# Nanobody variants against the probable GTP-binding protein EngB

Target, bacterial EngB: MHTPAPETTQTPRIDFRSAVFLQSASQLENSPDDSGSEVAFAGRSNSGKSSAINTLTGNKKLARTSRTPGRTQLINYFDVGPDRRLVDLPGYGYAKVPLAMKEKWNRELERYLQHRQSLRGLVLLMDIRHPMRDQDDQMINWAATASMPVHILLTKADKLKRGPAQNTLLKLQGQLASFGGLISVQLFSALKKQGLDSLEKTLNRWLGDDSVFDEEGPIPLDEDPSAGD

Starting nanobody, numbered sequentially: QVQLQESGGGLVQPGGSLRLSCAASGGTFSLYPMSWVRQAPGEGREWVSSIFKDESLKFYADSVKGRFTIARDNVKNTLYLLMDSLKSDDTAVYYCAKLRPSLKDPGYAHWGQGTQVTVSS

Structure prediction before any mutation:
């Protein structure tokens, strides 16, 4: 039997309740300096992204839900510590945006996932009742191609009974197997605060120092694989 | 347009080691996430390991973690699987494949032809 009691690693704990608005940008070129670390939140409009950010930070007004077409183009940055940010990307999937504007944003977003050095991971929000729309798959495609970790929140999990919610989770986990730990998924409910601890663990791992990210148990050191043969 | 060819399989005793290679030609090998997948007789395909564009980003199935090591050499366009502490349950045809980054149409593209690994006493 293996007893996991690893108190040898201490990940700095980010106080997400200290989050404050830093700035907005309409284009990636107007973002904060590309230093430190950040995590981006993405999802369709009405996926529960603002509610998830507000639940995480304990501030009902920090991330604003936009119901007005044309007002969802801004990228919002929140400071959560020394040179550490949460990034609230515009929601996607509204039909009222002109095609040329949508294509321009898609190019900027793909470029952001590929080139933003401080970006450490993407939280992708999907309503559990309507998961994996075409745009969600496109986000996953871009992130996987860029080797960007993705953590999927199946939001509004309280809207399903436990059985159906678990079945949706298990199906996605099976589909994710070949990506290994690059892509992960959990249930989430902002209303019930379901899954908040798991989300915080993931964000602390991404936003903390990388020296403690791979502490998961005994892994053979790579100093000399030929010593036993 | 990528072509993949595995090699390095063979017969080995339990506890032994093998190194598989996958030579890639055509296309831009270094840009794609790559996987090893195995198929035992009478079984479905089982994911073994993946390596991404960032060569340090590697993942393993629980059944092989700690025993297998995936690596890639983007200069030689070659994918490797170092297999240590082999067990009879590791007997399978091993394929390398390009991992398709889609969950709506999941799977692999550009399969190799496979190399047989047999672990038998």
């Amino acid at each position: 039997m293996h007893t996991p009691a690893p108190e040898t690693t201490q990940t700095p704990r980010i106080d997400f309740r200290s989050a404050v608005f830093l700035q907005s940008a309409s284009q990636l070129e107007n973002s904060p300096d590309d230093s430190g670390s950040e995590v981006a939140f993405a999802g369709r409009s009405n996926s529960g992204k603002s509610s998830a950010i507000n639940t995480l930070t304990g501030n009902k007004k920090l991330a604003r839900t936009s119901r007005t077409p044309g007002r969802t183009q801004l990228i919002n940055y929140f400071d959560v510590g020394p040179d550490r940010r949460l990034v609230d990307l515009p929601g996607y999937g509204y039909a009222k945006v002109p095609l040329a504007m949508k294509e321009k944003w898609n190019r900027e977003l793909e470029r952001y996932l590929q080139h933003r050095q401080s970006l450490r991971g993407l939280v992708l929000l999907m309503d559990i009742r309507h998961p994996m729309r075409d745009q969600d798959d496109q986000m996953i495609n871009w992130a996987a191609t860029a080797s960007m970790p993705v953590h999927i929140l199946l939001t509004k999990a309280d809207k399903l009974k436990r059985g159906p919610a678990q079945n949706t989770l298990l199906k996605l986990q099976g589909q994710l197997a070949s990506f290994g730990g690059l892509i992960s998924v959990q249930l989430f409910s902002a209303l019930k605060k379901q899954g908040l601890d798991s989300l915080e663990k993931t964000l602390n791992r991404w936003l903390g120092d990388d020296s403690v990210f791979d502490e998961e148990g005994p892994i053979p050191l790579d100093e000399d694989p030929s010593a036993g043969d | 347009q990528v072509q993949l060819q595995e090699s390095g399989g063979g017969l080995v005793q339990p506890g032994g080691s093998l190194r598989l290679s996958c030579a890639a030609s055509g296309g831009t090998f270094s840009l794609y996430p790559m996987s090893w997948v195995r198929q035992a007789p009478g079984e479905g395909r089982e994911w073994v390991s993946s390596i991404f564009k960032d060569e340090s980003l590697k993942f393993y199935a629980d059944s092989v973690k700690g025993r297998f090591t995936i690596a890639r050499d983007n200069v030689k366009n070659t994918l490797y699987l170092l297999m240590d502490s082999l067990k009879s349950d590791d007997t399978a045809v091993y394929y390398c494949a390009k991992l398709r980054p889609s969950l709506k149409d999941p799977g692999y593209a550009h399969w190799g032809q496979g190399t047989q690994v047999t672990v038998s006493s």

All structures and binding outcomes here are computed predictions, not measurements.

## Lysine 53 to proline, lysine 104 to serine

In the starting binder, Lys53 in CDR2 grazes target Gln114, Thr145 and Ser147. Lys104 in CDR3 lies against target Met132 and Asp137 and forms a salt bridge with Asp134. Given Pro53 and Ser104, the variant is expected to fall short of the parent sequence in binding EngB, and it is dropped. No reliable pose emerges, though losing the salt bridge is a plausible cost.

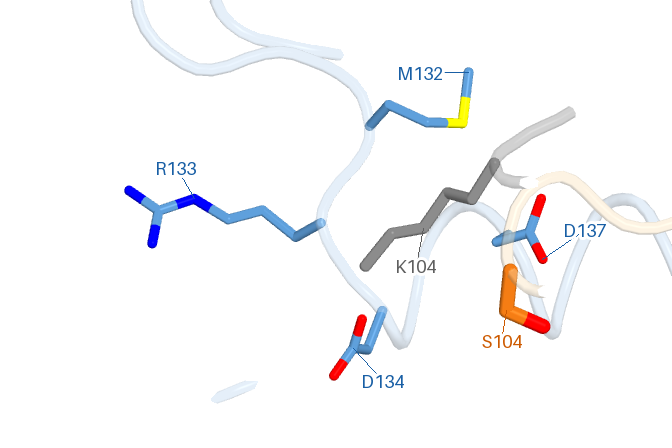
Lysine 104 (gray) to serine (orange), overlaid on the parent pose, with target Met132, Arg133, Asp134 and Asp137 in blue. Throughout, dashed lines are the polar contacts of just the one model drawn; the description keeps to bonds found in a majority of the models.

## Leucine 103 to arginine, lysine 104 to tyrosine

Next to the salt-bridging Lys104, binder Leu103 sits in a largely hydrophobic pocket of target Met132, Ile140, Gln175, Leu176 and Phe179. With Arg103 and Tyr104, the result is a much looser predicted binder than the parent sequence, which stays. The variant cannot be placed with confidence. It probably suffers from bringing charge to a nonpolar pocket, from losing the salt bridge, or both.

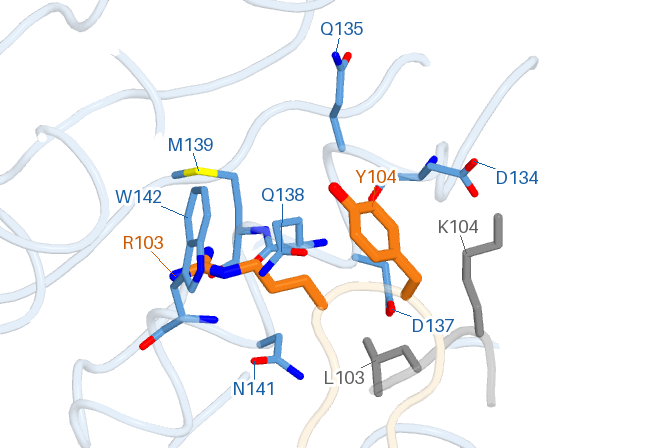
Leucine 103 to arginine and lysine 104 to tyrosine, overlaid on the parent pose near target Asp134, Asp137 and Asn141.

## Leucine 57 to glutamate, proline 101 to isoleucine

Binder Leu57 touches target Ser147, while binder Pro101 rests on target Asn141 and hydrogen-bonds to it through the backbone. The Glu57/Ile101 variant loses much of its predicted affinity and is discarded. Its binding geometry is uncertain, but a β-branched residue replacing proline may reshape CDR3.

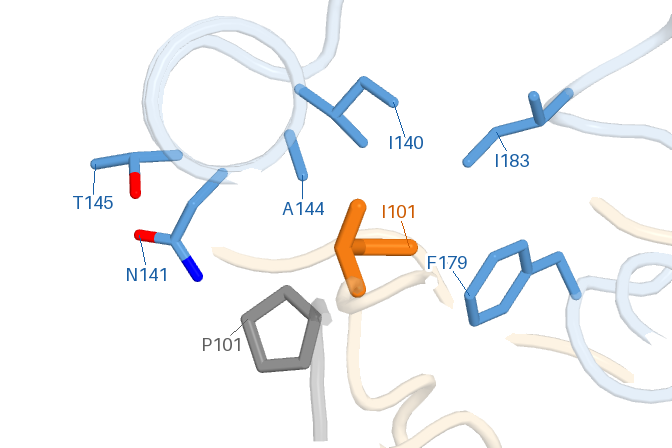
Proline 101 to isoleucine, with target Ile140, Asn141, Ala144 and Phe179.

## Lysine 53 to leucine, phenylalanine 59 to asparagine

Binder Lys53 meets EngB only lightly, whereas Phe59 covers the target loop of Gly180, Gly181 and Leu182. The Leu53/Asn59 variant's computed affinity sinks far below that of the parent sequence, so neither mutation is kept. No dependable pose is found. Glycines leave their backbone open to a flat ring, and a small, polar asparagine probably covers it poorly.

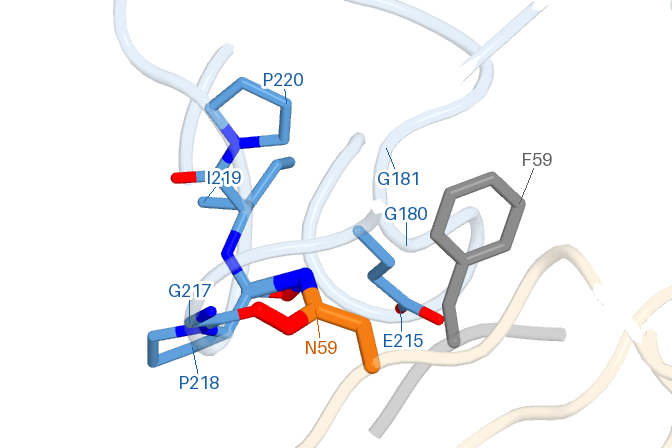
Phenylalanine 59 to asparagine, with target Gly180, Gly181 and nearby residues.

## Serine 56 to aspartate, lysine 58 to serine

Neither Ser56 nor Lys58 in the binder's CDR2 has a lasting contact with EngB. Given Asp56 and Ser58, the variant is expected to surpass the parent sequence in binding, and it becomes the new parent. The new residues also lack steady partners, so contacts do not explain the gain.

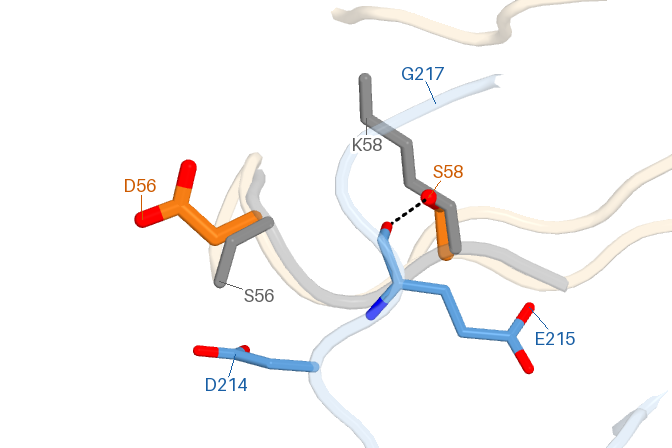
Serine 56 to aspartate and lysine 58 to serine, with target Asp214, Glu215 and Gly217.

## Serine 50 to glutamine, phenylalanine 52 to threonine

Binder Ser50 hydrogen-bonds to the backbone of target Ser178, and binder Phe52 presses against target Phe179 and Leu182. With Gln50 and Thr52, the nanobody is modelled as a far looser binder, and the parent sequence stands. The pose is unresolved. Glutamine may be too long for serine's hydrogen bond, and threonine too small to replace the ring.

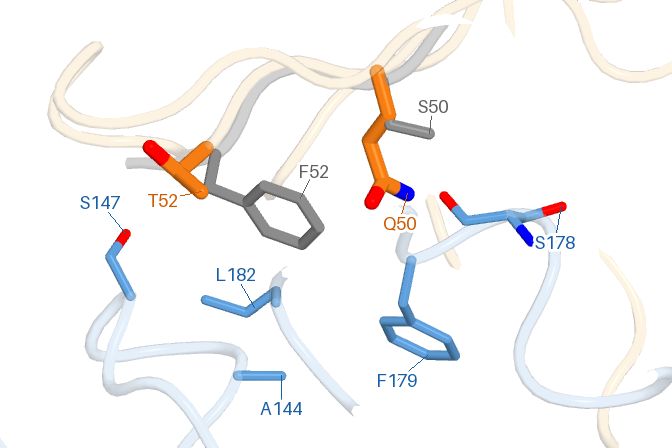
Serine 50 to glutamine and phenylalanine 52 to threonine, overlaid on the parent pose near target Ser178, Phe179 and Leu182.

## Aspartate 56 to glutamate, leucine 103 to phenylalanine

Binder Asp56 has no steady partner, while Leu103 occupies the target's hydrophobic pocket. The Glu56/Phe103 variant is predicted to lose affinity sharply and is set aside. Glu56 stays unengaged, and Phe103 reaches target Leu172 but gives up Ile140 and Phe179. The pose shifts, and binder Trp47 and Ser50 lose their hydrogen bonds to target Ser178, suggesting that the ring levers the nanobody off this anchor.

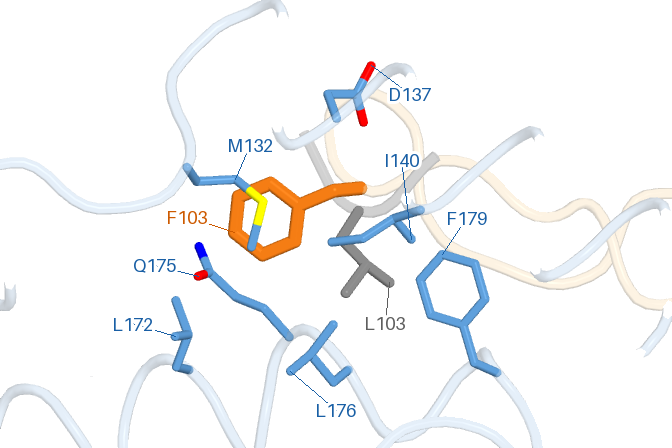
Leucine 103 to phenylalanine, with target Met132, Ile140, Leu172, Leu176 and Phe179.

## Leucine 57 to proline, proline 101 to tyrosine

In the current parent, binder Leu57 touches target Ser147 and Phe213, and binder Pro101 rests on target Asn141. The Pro57/Tyr101 variant's predicted affinity rises above that of the parent sequence, and both mutations are carried forward.

Tyr101 keeps the backbone bond to target Asn141 and reaches into the pocket, meeting Met132, Asp137, Gln175, Leu176 and Phe179. Pro57 retains target Phe213. In the shifted pose, binder Pro33 and Phe52 gain target Ala144, while binder Ser102 and Leu103 lose hydrogen bonds to target Asp137. Burying the tyrosine may outweigh those losses, although Pro57 could also contribute.

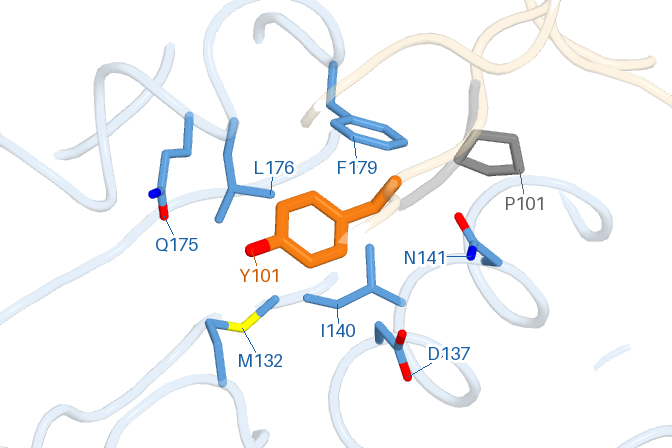
Proline 101 to tyrosine, with target Met132, Asp137, Asn141, Leu176 and Phe179.

## Proline 57 to aspartate, leucine 99 to tyrosine

Binder Pro57 contacts target Phe213, and binder Leu99 nestles against target Ser178 and Phe179. Given Asp57 and Tyr99, the variant is expected to fall far short of the parent sequence in binding and is dropped. No trustworthy pose results. Tyrosine may crowd the end of the target helix, and aspartate is a poor partner for a phenyl ring.

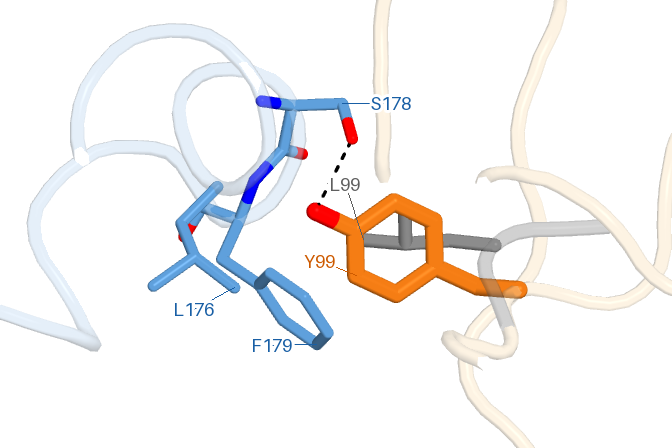
Leucine 99 to tyrosine, with target Leu176, Ser178 and Phe179.

## Leucine 99 to isoleucine, tyrosine 101 to valine

Binder Leu99 and Tyr101 both touch target Phe179, with the tyrosine extending into the pocket. With Ile99 and Val101, the result is a much looser predicted binder, and the parent sequence stays. Ile99 keeps leucine's partners, but Val101 reaches only target Asn141, Ala144 and Phe179. The pose shifts, restoring CDR3 hydrogen bonds to target Asp137 but parting binder Trp47 from target Ser178. Valine is probably too short to stand in for the ring.

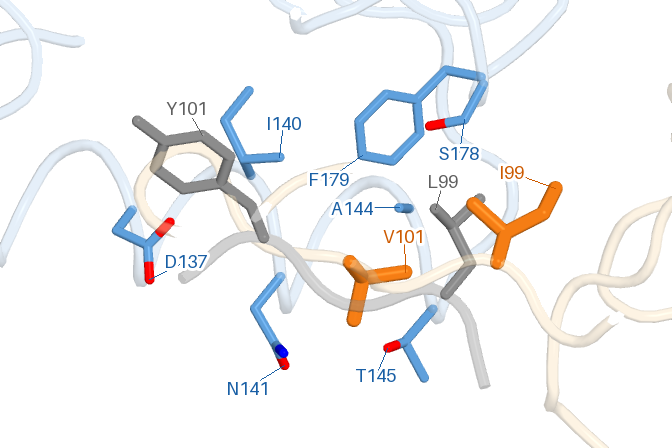
Leucine 99 to isoleucine and tyrosine 101 to valine, with target Asn141, Ala144, Ser178 and Phe179.

## Leucine 31 to aspartate, arginine 100 to glycine

Leu31 in the binder's CDR1 brushes target Thr145, and Arg100 in CDR3 brushes target Asn141. The Asp31/Gly100 variant loses predicted affinity and is not kept. Both new residues touch EngB only faintly. Binder Gly107 gains a backbone hydrogen bond to target Ser178, but binder Tyr101 leaves target Phe179, perhaps because a neighbouring glycine loosens the loop.

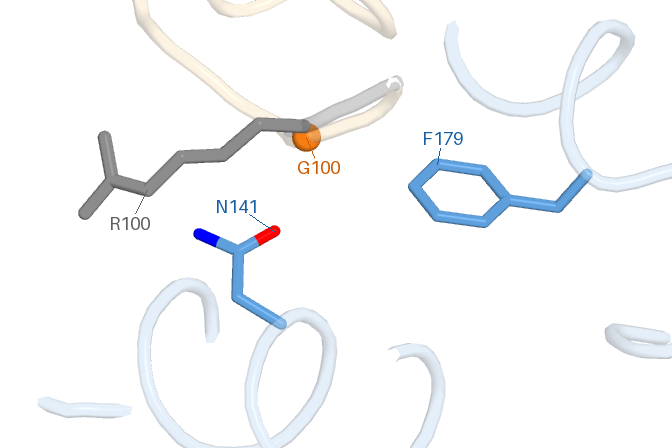
Arginine 100 to glycine, with target Asn141 and Phe179.

## Proline 57 to asparagine, leucine 99 to methionine

Binder Pro57 lies on target Phe213, and binder Leu99 on target Ser178 and Phe179. The Asn57/Met99 variant's computed affinity sinks far below that of the parent sequence, which is retained. Met99 keeps leucine's partners, while Asn57 trades target Phe213 for glancing contact with Ser147 and Leu182. Other contacts are gained, so the size of the drop is poorly explained, though greater flexibility may play a part.

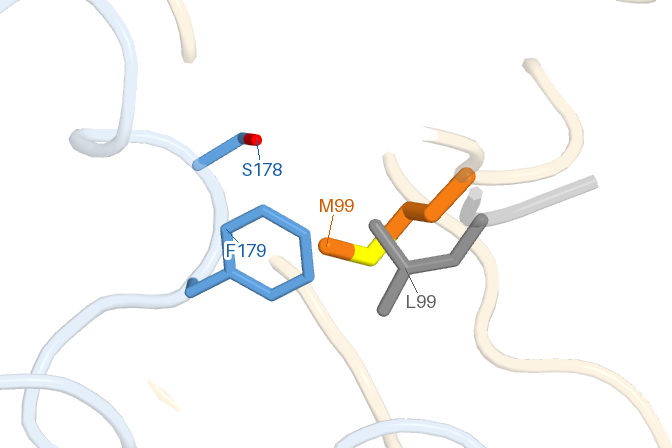
Leucine 99 to methionine, with target Ser178 and Phe179.

## Phenylalanine 59 to histidine, tyrosine 101 to phenylalanine

Binder Phe59 covers target Gly180, Gly181, Leu182 and Phe213, while binder Tyr101 fills the pocket. Given His59 and Phe101, the variant is expected to bind far more weakly than the parent sequence and is discarded. In a shifted pose, His59 hydrogen-bonds to the backbone of target Gly181 but loses Leu182 and Phe213. Phe101 exchanges target Met132 for Ile140 and Leu172. Either reduced nonpolar contact at position 59 or the missing hydroxyl could be responsible.

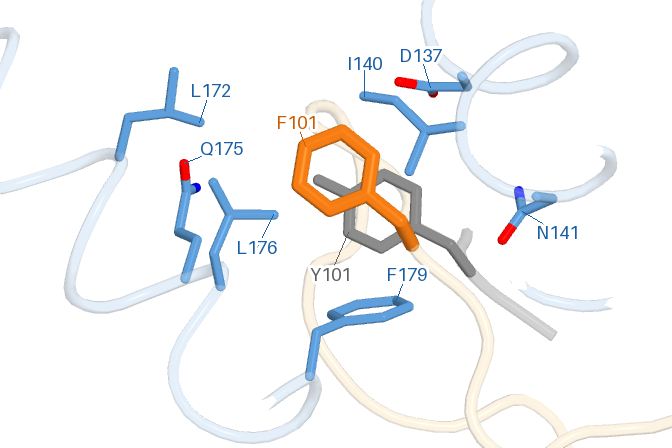
Tyrosine 101 to phenylalanine, with target Ile140, Leu172, Gln175 and Phe179.

## Phenylalanine 52 to methionine, tyrosine 101 to asparagine

Binder Phe52 contacts target Ala144, Phe179 and Leu182, and binder Tyr101 meets Phe179 from the pocket. With Met52 and Asn101, the nanobody is a far looser predicted binder, leaving the parent sequence in place. It has no well-defined pose. Removing both rings probably strips away much of the hydrophobic contact around target Phe179.

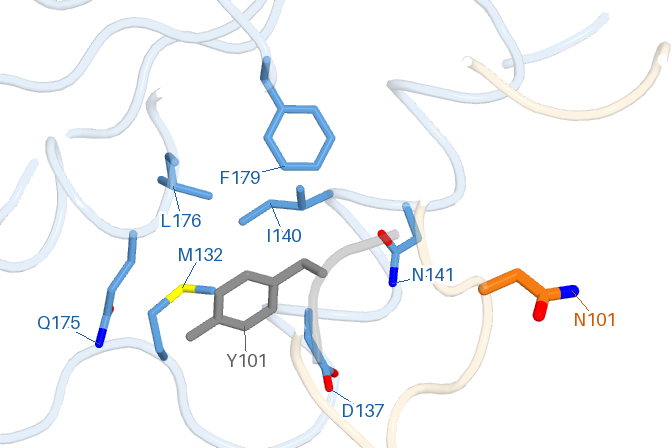
Tyrosine 101 to asparagine, overlaid on the parent pose near target Met132, Asn141, Leu176 and Phe179.

## Lysine 53 to proline, aspartate 54 to lysine

The backbone of binder Lys53 now hydrogen-bonds to target Ser147, while binder Asp54 has no stable partner. The Pro53/Lys54 variant gains predicted affinity and becomes the parent sequence.

Pro53 rests on target Thr145. Lys54 takes over the backbone bond to target Ser147 and also hydrogen-bonds to the backbone of Gln114. As the pose adjusts, binder Trp47 gains target Ala177, and binder Phe52 and Pro57 gain target Ser147. CDR2 seems to seat more closely. Pro53 appeared earlier in a weaker predicted binder, so its effect may depend on context, or the accompanying mutations may decide both outcomes.

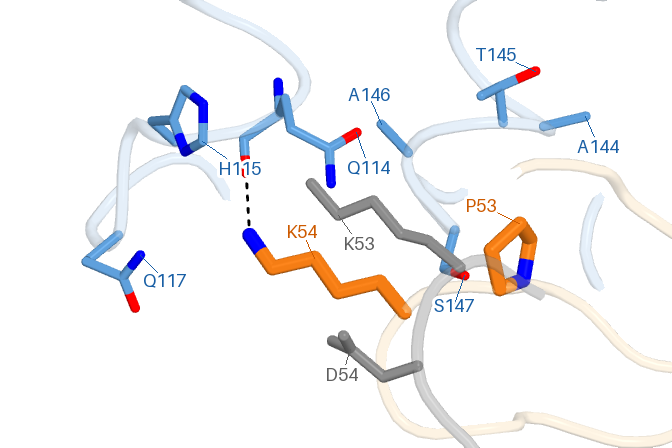
Lysine 53 to proline and aspartate 54 to lysine, with target Gln114, Thr145 and Ser147.

## Leucine 99 to glutamate, tyrosine 101 to lysine

Binder Leu99 and Tyr101 cover the surface around target Phe179, and the tyrosine now also hydrogen-bonds to target Gln175. The Glu99/Lys101 variant's modelled affinity falls far below that of the parent sequence, and it is dropped. The nanobody adopts a different pose, with Glu99 against the target's own Leu99 and Lys101 lacking a steady partner. The original site probably cannot bury these charges.

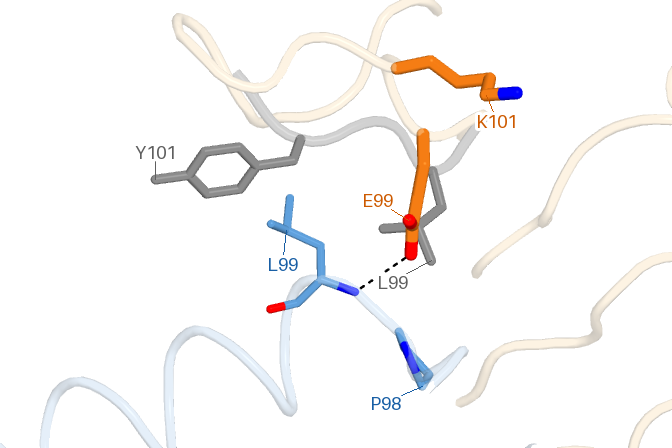
Leucine 99 to glutamate and tyrosine 101 to lysine, with the parent overlaid on the new pose near target Pro98 and Leu99.

## Aspartate 105 to glycine, glycine 107 to alanine

Neither Asp105 nor Gly107 in the binder's CDR3 touches EngB consistently. Given Gly105 and Ala107, the variant is expected to surpass the parent sequence in binding, and both mutations are kept. Gly105 only skims target Gln175, and Ala107 has no steady contact. The pose shifts, however: binder Tyr101 reaches target Ile140, and binder Leu103 gains target Arg133 and recovers its backbone bond to Asp137. The benefit is probably indirect, through loop shape.

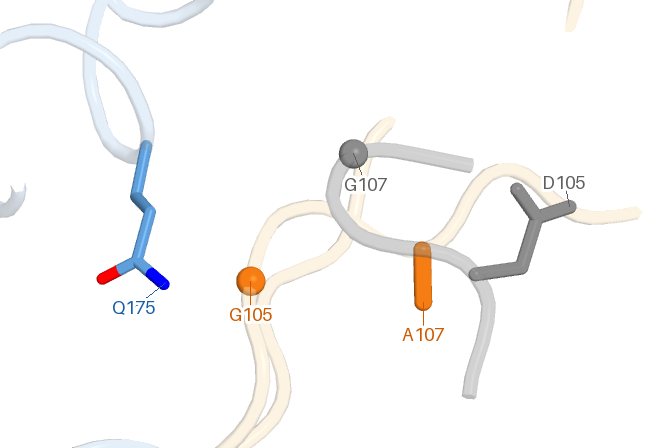
Aspartate 105 to glycine and glycine 107 to alanine, with the parent overlaid on the new pose near target Gln175.

## What the predictions favor against EngB

That last variant is the best overall, with a confidently modelled interface and far better predicted binding than the start. It carries Pro53, Lys54, Asp56, Pro57, Ser58, Tyr101, Gly105 and Ala107.

Final sequence: QVQLQESGGGLVQPGGSLRLSCAASGGTFSLYPMSWVRQAPGEGREWVSSIFPKEDPSFYADSVKGRFTIARDNVKNTLYLLMDSLKSDDTAVYYCAKLRYSLKGPAYAHWGQGTQVTVSS

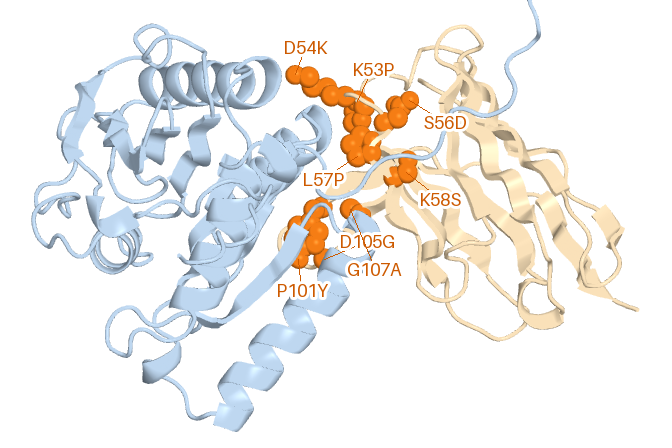
The final complex, with EngB pale blue, the nanobody pale orange and side chains that differ from the start as orange spheres.

The predictions favor a hydrophobic core around target Phe179, built from binder Phe52, Leu99 and Tyr101. The tyrosine fills the pocket lined by target Met132, Ile140 and Leu176, with binder Leu103 alongside, while the flat ring of binder Phe59 covers target Gly180 to Leu182.

Hydrogen bonds frame this core. Binder Trp47, the small Ser50 and Tyr108 hold target Ser178, the CDR3 backbone meets target Asp137 and Asn141, and binder Lys54 reaches target Gln114 and Ser147. Prolines at binder positions 53 and 57 and small residues at 105 and 107 appear to suit the loops.

Because mutations come in pairs, preferences at single positions remain inferences. The predictions disfavor variants that put charge at binder positions 99, 101 or 103, add bulk at 50 or 103, or replace Phe52 or Phe59. Even conservative replacements of Leu99 or Tyr101 appear only in much weaker predicted binders.